# Substitutions in a minibinder against a dienelactone hydrolase family protein

The target is a dienelactone hydrolase family protein from Flavobacteriaceae.

Target sequence: MAERLVILSDMLGSKSGLWITSYLGYLQQYYDIVYYDSQQLANIDVPIKTLENIEAAFMEGGIDTAVAHLLKKEDVSSHYLTFCAGGNIAWKAGRMGLPMKSLTAVSPLDLSAQTDMPDCPVKLVYGANDHYLRPSDEWIARLAVPTEVIPGFGHQLYSDEKIIQKICKDLLDSLLNRQYQKL

Starting binder: MKTERQKRAENYKIIYKLEKRVQEKYGDDDEIFDEIYDALEDYIEKKTDEAYQNIIEILEKYLQ

A model of the two together, with the target as the first chain:
Amino acid sequence: MAERLVILSDMLGSKSGLWITSYLGYLQQYYDIVYYDSQQLANIDVPIKTLENIEAAFMEGGIDTAVAHLLKKEDVSSHYLTFCAGGNIAWKAGRMGLPMKSLTAVSPLDLSAQTDMPDCPVKLVYGANDHYLRPSDEWIARLAVPTEVIPGFGHQLYSDEKIIQKICKDLLDSLLNRQYQKL
Amino acid sequence: MKTERQKRAENYKIIYKLEKRVQEKYGDDDEIFDEIYDALEDYIEKKTDEAYQNIIEILEKYLQ
């Protein structure tokens, strides 16, 4: 039986770009994949659709709305791959009982309000130029969160084909190591 | 013989290449890509040959 992978989109969801299709091309063979558009989960509805307004809507209630919806929709322990606001949704949902086998969160929004880890392995991935959203060294050390910072990239590194290949390879390496250890 | 998951992985690689060609030709046109992404989400959920053929037909329509 294939492992289950839940993917949560960035703030722009399905309309942000074609890069999600590339992840699916690498991962579909190895996982049963479920995809959520984070704006749809969060019921984002802003009169002027700027990135600033959409981000504010996520941070001012949208993440909590999405958490509630995700908890209703998902009851099977699954691996999570998330982008931007999707990471904030999955982290908080995990703290509230979402069953997760792992969380790989690429460029989540500000996590500084989170004081405890979800009860699963977590890895954060950021571009080095994502200065304002990357957690402080003190926060990372306090939570002991594995965090990778990739030189030469900003917030949207997850849309770069080389980064897509790296993230997918790392996910699959982790999956195969876990299966090997069960023998 | 390829498994169903192997076939779907190959299908996404085909879709991605066609999506890139549509983007190259039209830029990030909202109406075109709304139609493409609605069909993509349908294929992700249903995983049927019919849903696959639908997104391919949409992509090829724009590449004529």
């Amino acid at each position: 039986m294939a492992e289950r992978l839940v993917i949560l989109s960035d703030m722009l969801g399905s309309k942000s770009g074609l890069w999600i299709t590339s992840y699916l091309g690498y991962l579909q063979q190895y996982y049963d994949i479920v995809y959520y558009d984070s704006q749809q989960l969060a019921n984002i509805d802003v009169p002027i659709k700027t990135l600033e307004n959409i981000e504010a809507a996520f941070m001012e209630g949208g993440i909590d709305t999405a958490v509630a919806h995700l908890l209703k929709k998902e009851d099977v322990s699954s691996h999570y791959l998330t982008f931007c606001a999707g990471g904030n949704i999955a982290w908080k949902a995990g703290r509230m009982g979402l069953p997760m086998k792992s969380l790989t969160a690429v460029s989540p929004l500000d996590l500084s309000a989170q004081t405890d880890m979800p009860d699963c392995p977590v890895k954060l991935v950021y571009g080095a130029n994502d200065h304002y959203l990357r957690p402080s060294d003190e926060w990372i050390a306090r939570l002991a969160v594995p965090t990778e910072v990739i030189p030469g990239f900003g917030h949207q590194l997850y849309s770069d084909e080389k980064i897509i290949q790296k993230i997918c390879k790392d996910l699959l390496d982790s999956l195969l190591n876990r299966q090997y250890q069960k023998l | 013989m390829k498994t169903e998951r192997q076939k779907r992985a190959e299908n996404y690689k085909i879709i991605y290449k066609l999506e890139k060609r549509v983007q190259e030709k039209y830029g990030d046109d909202d109406e075109i890509f709304d139609e493409i992404y609605d069909a993509l989400e349908d294929y992700i959920e249903k995983k049927t040959d019919e849903a696959y053929q639908n997104i391919i037909e949409i992509l090829e329509k724009y590449l004529q």

All structures and effects described here were computed by modelling the complex, and none was measured.

## K13P and Y37N

With K13P and Y37N together, predicted affinity fell sharply, and the mutant could not be placed reliably on the target. Binder Lys13, in helix 1, had rested against target Gly25. Binder Tyr37, in helix 2, had covered target Ser14, Lys15, Gly17 and Leu18 and hydrogen-bonded to the Leu18 backbone. Proline disrupts helices and asparagine covers less surface than tyrosine, so either could have been responsible.

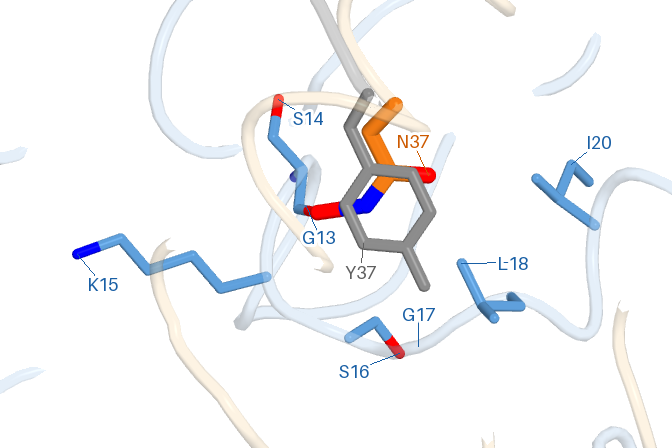
Y37N near target Ser14, Lys15, Gly17 and Leu18, with the old side chain gray, the new one orange and the target blue. Here and below, any dashes link polar atoms that lie close in one sampled model; the description keeps to bonds found in a majority of the models.

## E19K

E19K was expected to reduce affinity greatly. In helix 1, the binder's Glu19 had touched target Leu18 and Thr21 and formed a hydrogen bond with the threonine. Lysine reverses the charge and cannot accept such a bond, which may explain why no credible binding arrangement emerged.

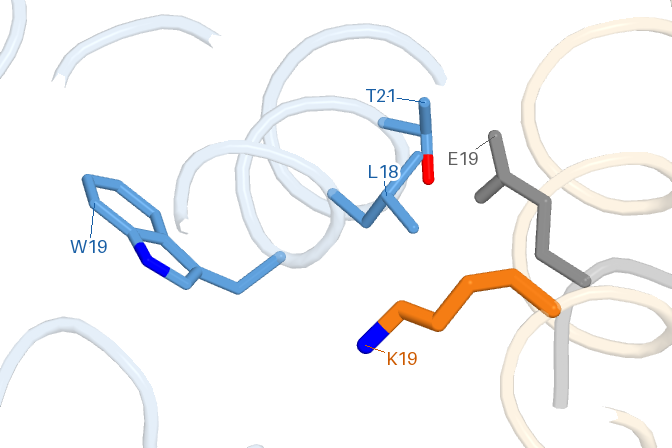
E19K beside target Leu18, Trp19 and Thr21.

## L40N

Predicted affinity was essentially unchanged by L40N. Binder Leu40, in helix 2, had only grazed target Ile20 and Thr21, whereas asparagine hydrogen-bonded to Thr21. Losses elsewhere, including the bond from binder Tyr37 to the target's Leu18 backbone, may have offset this gain. The starting binder remained the parent.

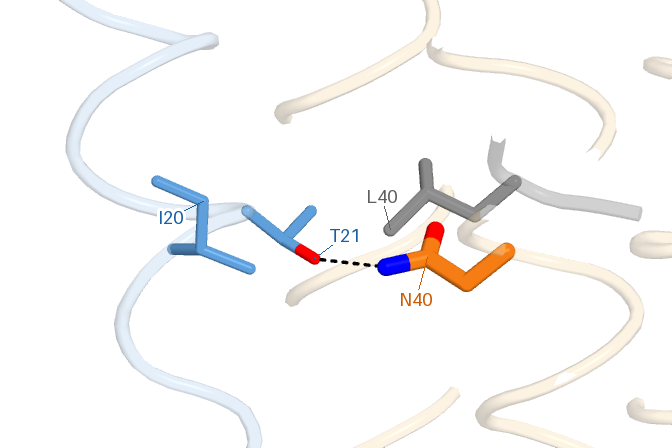
L40N with target Ile20 and Thr21.

## K13Y and L40I

The mutant carrying K13Y and L40I showed a large fall in predicted affinity. Binder Tyr13 did not maintain lysine's contact with target Gly25, while binder Ile40 merely brushed target Thr21. Since Leu40 had made little contact, position 13 was the likelier cause, though the pair could not establish that.

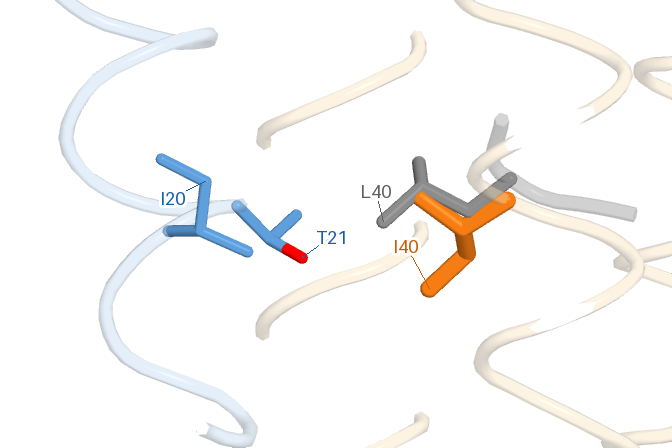
L40I next to target Ile20 and Thr21.

## E35T and Y37E

E35T with Y37E left predicted affinity about level, and neither was kept. Binder position 35, in helix 2, had no lasting target contact with either side chain. Binder Glu37 still touched target Ser14 and Lys15, but gave up Gly17 and Leu18 and sat near the like charge of target Asp37. The contacts did not explain this tolerance, which suggested that the tyrosine was replaceable.

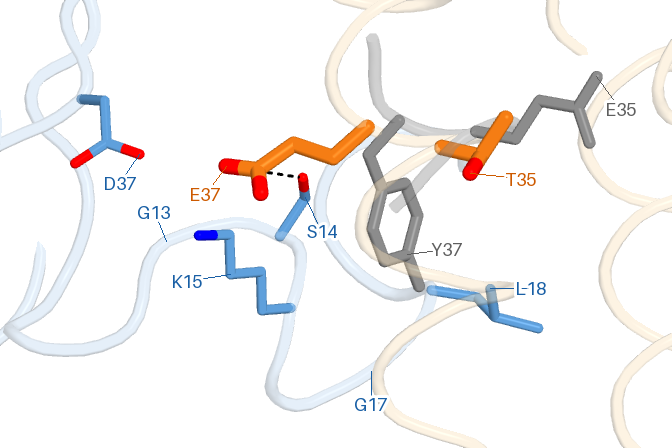
Y37E and E35T, shown with target Ser14, Lys15, Gly17, Leu18 and Asp37.

## R5H and K13R

Predicted affinity rose with R5H and K13R, both in helix 1. Binder Arg5 had lain against target Ala2 and Gln29, bonding to the Gln29 backbone. Histidine kept that packing, added target Gln28, and made its hydrogen bonds to Asp32 and the Tyr31 backbone instead, a role suited to a ring that can both donate and accept.

Binder Arg13 stayed against target Gly25 and added a hydrogen bond to its backbone, which glycine leaves accessible. The benefit could not be assigned to either substitution, and the double mutant became the parent.

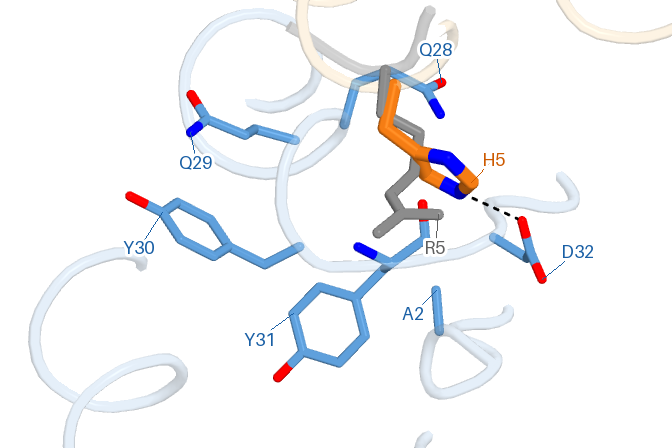
R5H among target Ala2, Gln28, Gln29, Tyr31 and Asp32.

## A9M

A9M lowered predicted affinity steeply. The methyl group of binder Ala9 had fitted against target Gln28 and Gln29, where helix 1 met a target helix. With methionine, the model found no dependable complex, probably because the longer side chain lacked room.

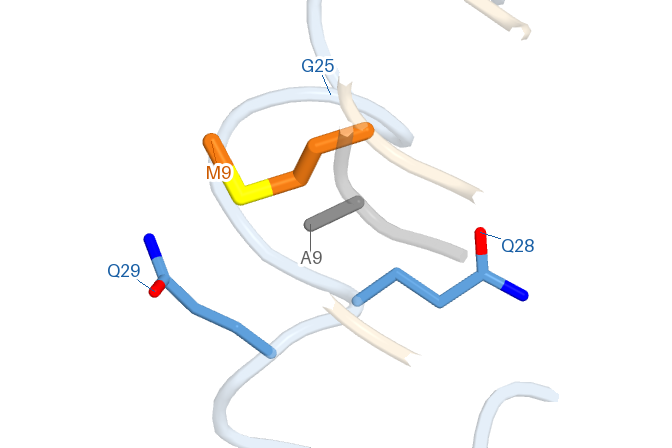
A9M facing target Gly25, Gln28 and Gln29.

## Y12F and I44T

Together, Y12F and I44T were expected to reduce affinity substantially. Binder Tyr12, in helix 1, had spanned target Thr21, Leu24 and Gln28; phenylalanine, lacking the hydroxyl, lost Thr21. In helix 2, binder Ile44 had touched target Leu24 and Tyr35, but the smaller, more polar threonine reached only Leu24. Binder His5 also lost its bond to the target's Tyr31 backbone. Thinner packing around Leu24 was a plausible cause, with each substitution's share unknown.

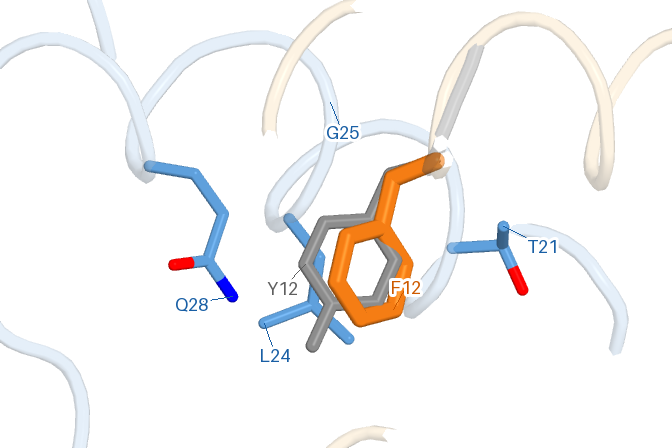
Y12F over target Thr21, Leu24, Gly25 and Gln28.

## Y12W

For the Y12W mutant, predicted affinity fell a long way. No trustworthy placement was found once tryptophan replaced the binder tyrosine lying along target Thr21, Leu24 and Gln28. Aromatic character was apparently not enough, and the broader indole may have fitted poorly.

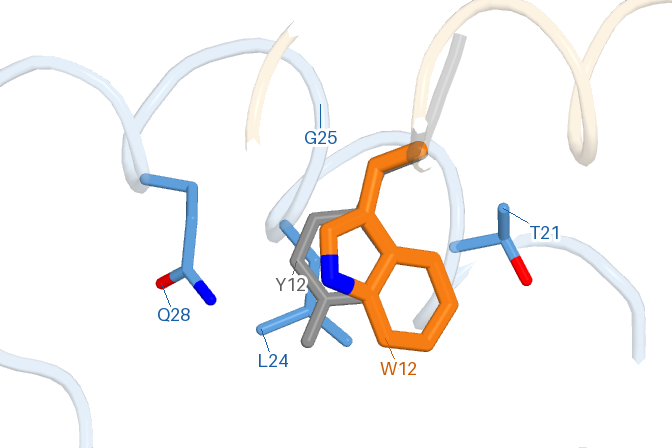
Y12W alongside target Thr21, Leu24, Gly25 and Gln28.

## Y12Q

Y12Q was expected to reduce affinity. Binder Gln12 hydrogen-bonded to target Thr21 and touched Ser22, but left Leu24 and Gln28. The whole binder shifted, and its His5 lost packing against target Ala2, Gln28 and Gln29. Taken together, the position 12 mutants suggested that tyrosine's particular size and shape helped hold helix 1 in register.

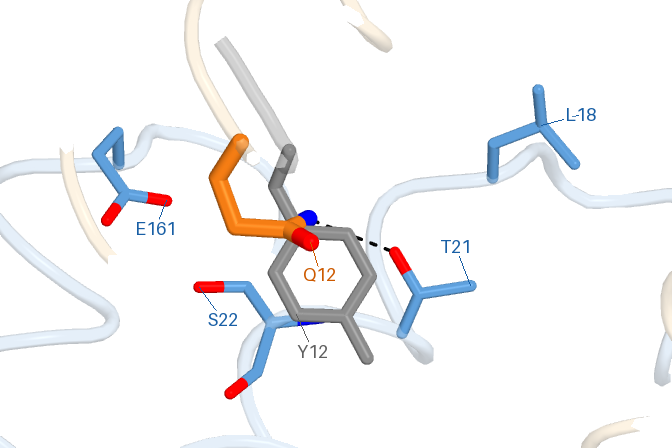
Y12Q near target Leu18, Thr21, Ser22 and Glu161, with the old binder overlaid on the new pose.

## R13Y

A large fall in predicted affinity followed R13Y. The binder's Arg13 had both touched target Gly25 and bonded to its backbone, whereas tyrosine made no sustained target contact. This echoed the earlier K13Y pair, now with tyrosine as the only change. A long, flexible, positively charged side chain seemed to suit the site better than a rigid ring.

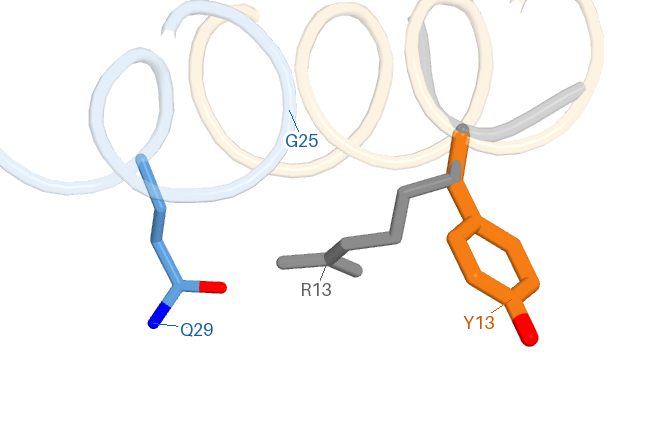
R13Y opposite target Gly25 and Gln29.

## E45Q

E45Q was expected to enhance affinity. Binder Glu45, in helix 2, had made no persistent target contact, but glutamine hydrogen-bonded to the backbone of Tyr35 in a target strand. An amide can donate a hydrogen bond where a charged carboxylate cannot, a likely source of the gain. Elsewhere, binder Asp34 gained packing against target Lys15, and binder Tyr37 lost it against target Ser14. This mutant became the parent.

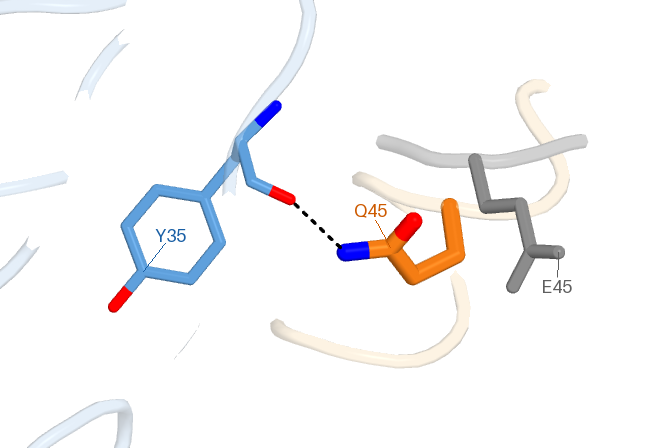
E45Q beside target Tyr35.

## A9V and E19A

Combining A9V with E19A made predicted affinity fall drastically, and no convincing complex was obtained. Valine put a branched side chain where binder Ala9 had met target Gln28 and Gln29. Alanine removed the carboxylate through which binder Glu19 had bonded to target Thr21. Both positions had already proved sensitive, so either change might have sufficed.

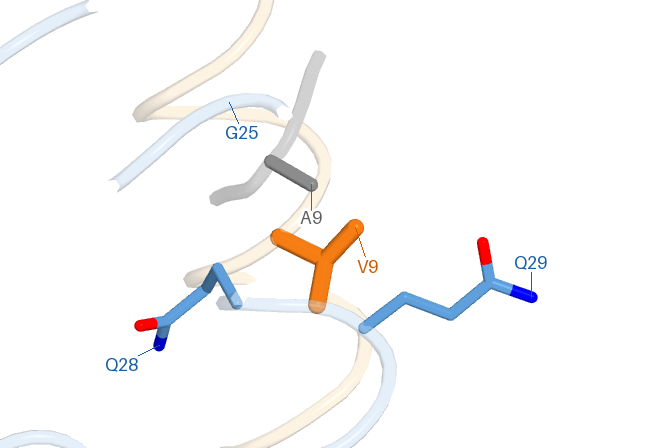
A9V with target Gly25, Gln28 and Gln29.

## R13Y and E19K

The R13Y and E19K mutant was expected to reduce affinity severely. It replaced the binder side chains that had hydrogen-bonded to target Gly25 and Thr21, and its position on the target was left uncertain. Each substitution had been damaging alone, and pairing them brought no rescue.

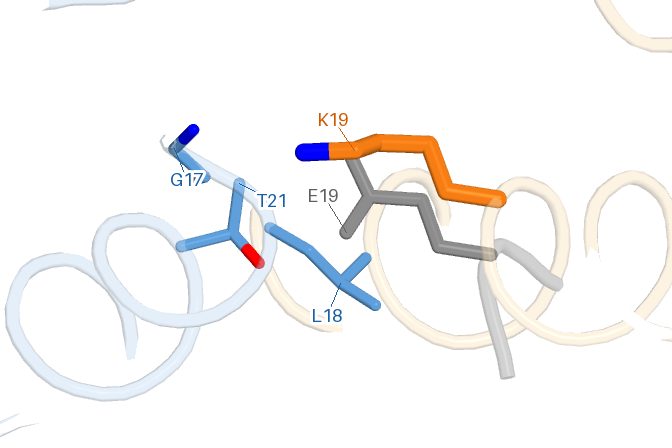
E19K close to target Gly17, Leu18 and Thr21.

## H5V and Y16S

Predicted affinity fell heavily with H5V and Y16S. Binder Val5 retained only target Gln29 and could not make histidine's bonds to Tyr31 and Asp32. Binder Tyr16, in helix 1, had covered target Leu18, Thr21 and Ser22 and bonded to Glu161; serine touched Thr21 and bonded to Ser22. Binder Lys20 left target Leu18 and formed a salt bridge with Glu161. The new polar links apparently could not compensate for shrinking both side chains, whose separate effects remained unresolved.

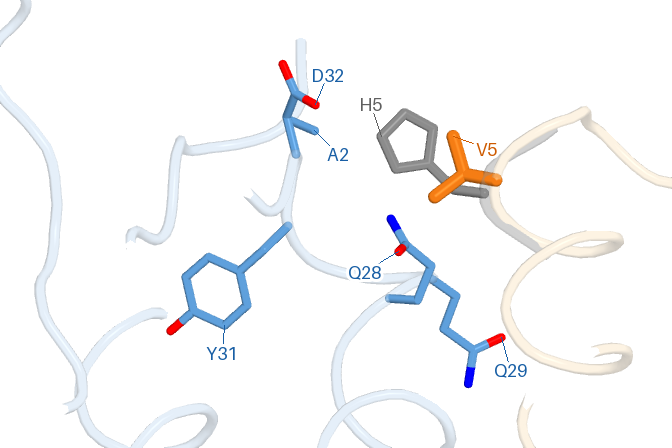
H5V amid target Ala2, Gln28, Gln29, Tyr31 and Asp32.

## A9Y

A9Y brought a pronounced fall in predicted affinity. Binder Tyr9 touched target Gly25 and Gln29, rather than Gln28 and Gln29, and its neighbours rearranged. Despite some new contacts, binder Gln6 left target Gln29, binder Tyr12 left target Thr21, and binder Arg13 lost its bond to target Gly25. As with methionine, added bulk probably kept the helices from seating closely.

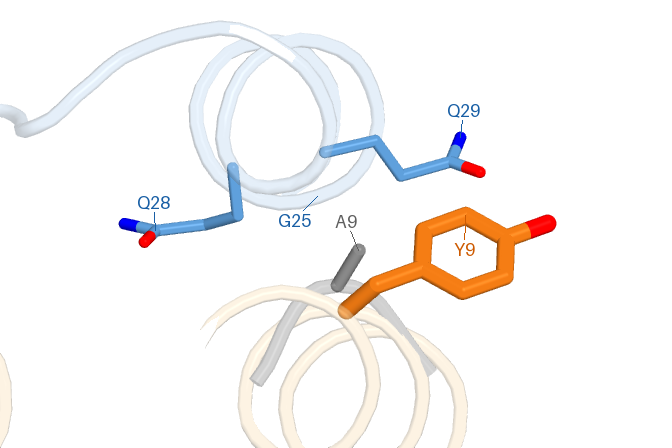
A9Y against target Gly25, Gln28 and Gln29.

## The resulting design

The best design carried R5H, K13R and E45Q. Its interface was modelled with confidence, and its predicted affinity was far above that of the starting binder.

Final binder: MKTEHQKRAENYRIIYKLEKRVQEKYGDDDEIFDEIYDALEDYIQKKTDEAYQNIIEILEKYLQ

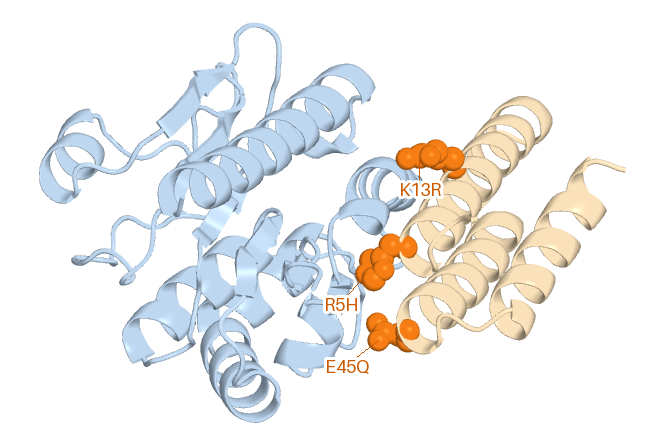
The final complex, with the target pale blue, the binder pale orange and the side chains that differ from the start as orange spheres.

## What the predictions favor

The predictions favor a close fit of binder helix 1 along the target surface from Leu18 to Gln29. On the binder, that means a small alanine at 9, tyrosine at 12 across target Thr21, Leu24 and Gln28, and glutamate at 19 bonding to target Thr21. His5, reaching target Tyr31 and Asp32, and Arg13, reaching the target's Gly25 backbone, were favored as a pair. Binder Tyr16 over target Leu18 appears worth keeping, although it was never changed alone.

In helix 2, the predictions favor an amide at binder position 45 for the target's Tyr35 backbone. Hydrophobic Ile44 beside it also appears useful, on evidence from a double mutant. Binder Asp34 and Asp38 formed salt bridges with target Lys15 but were untested, while binder positions 35, 37 and 40 tolerated some polar replacements.

The changes to avoid in the binder are bulk at 9, replacing the tyrosine at 12, tyrosine or probably proline at 13, and lysine at 19. New hydrogen bonds tended to accompany higher predicted affinity only when the existing fit of helix 1 was preserved.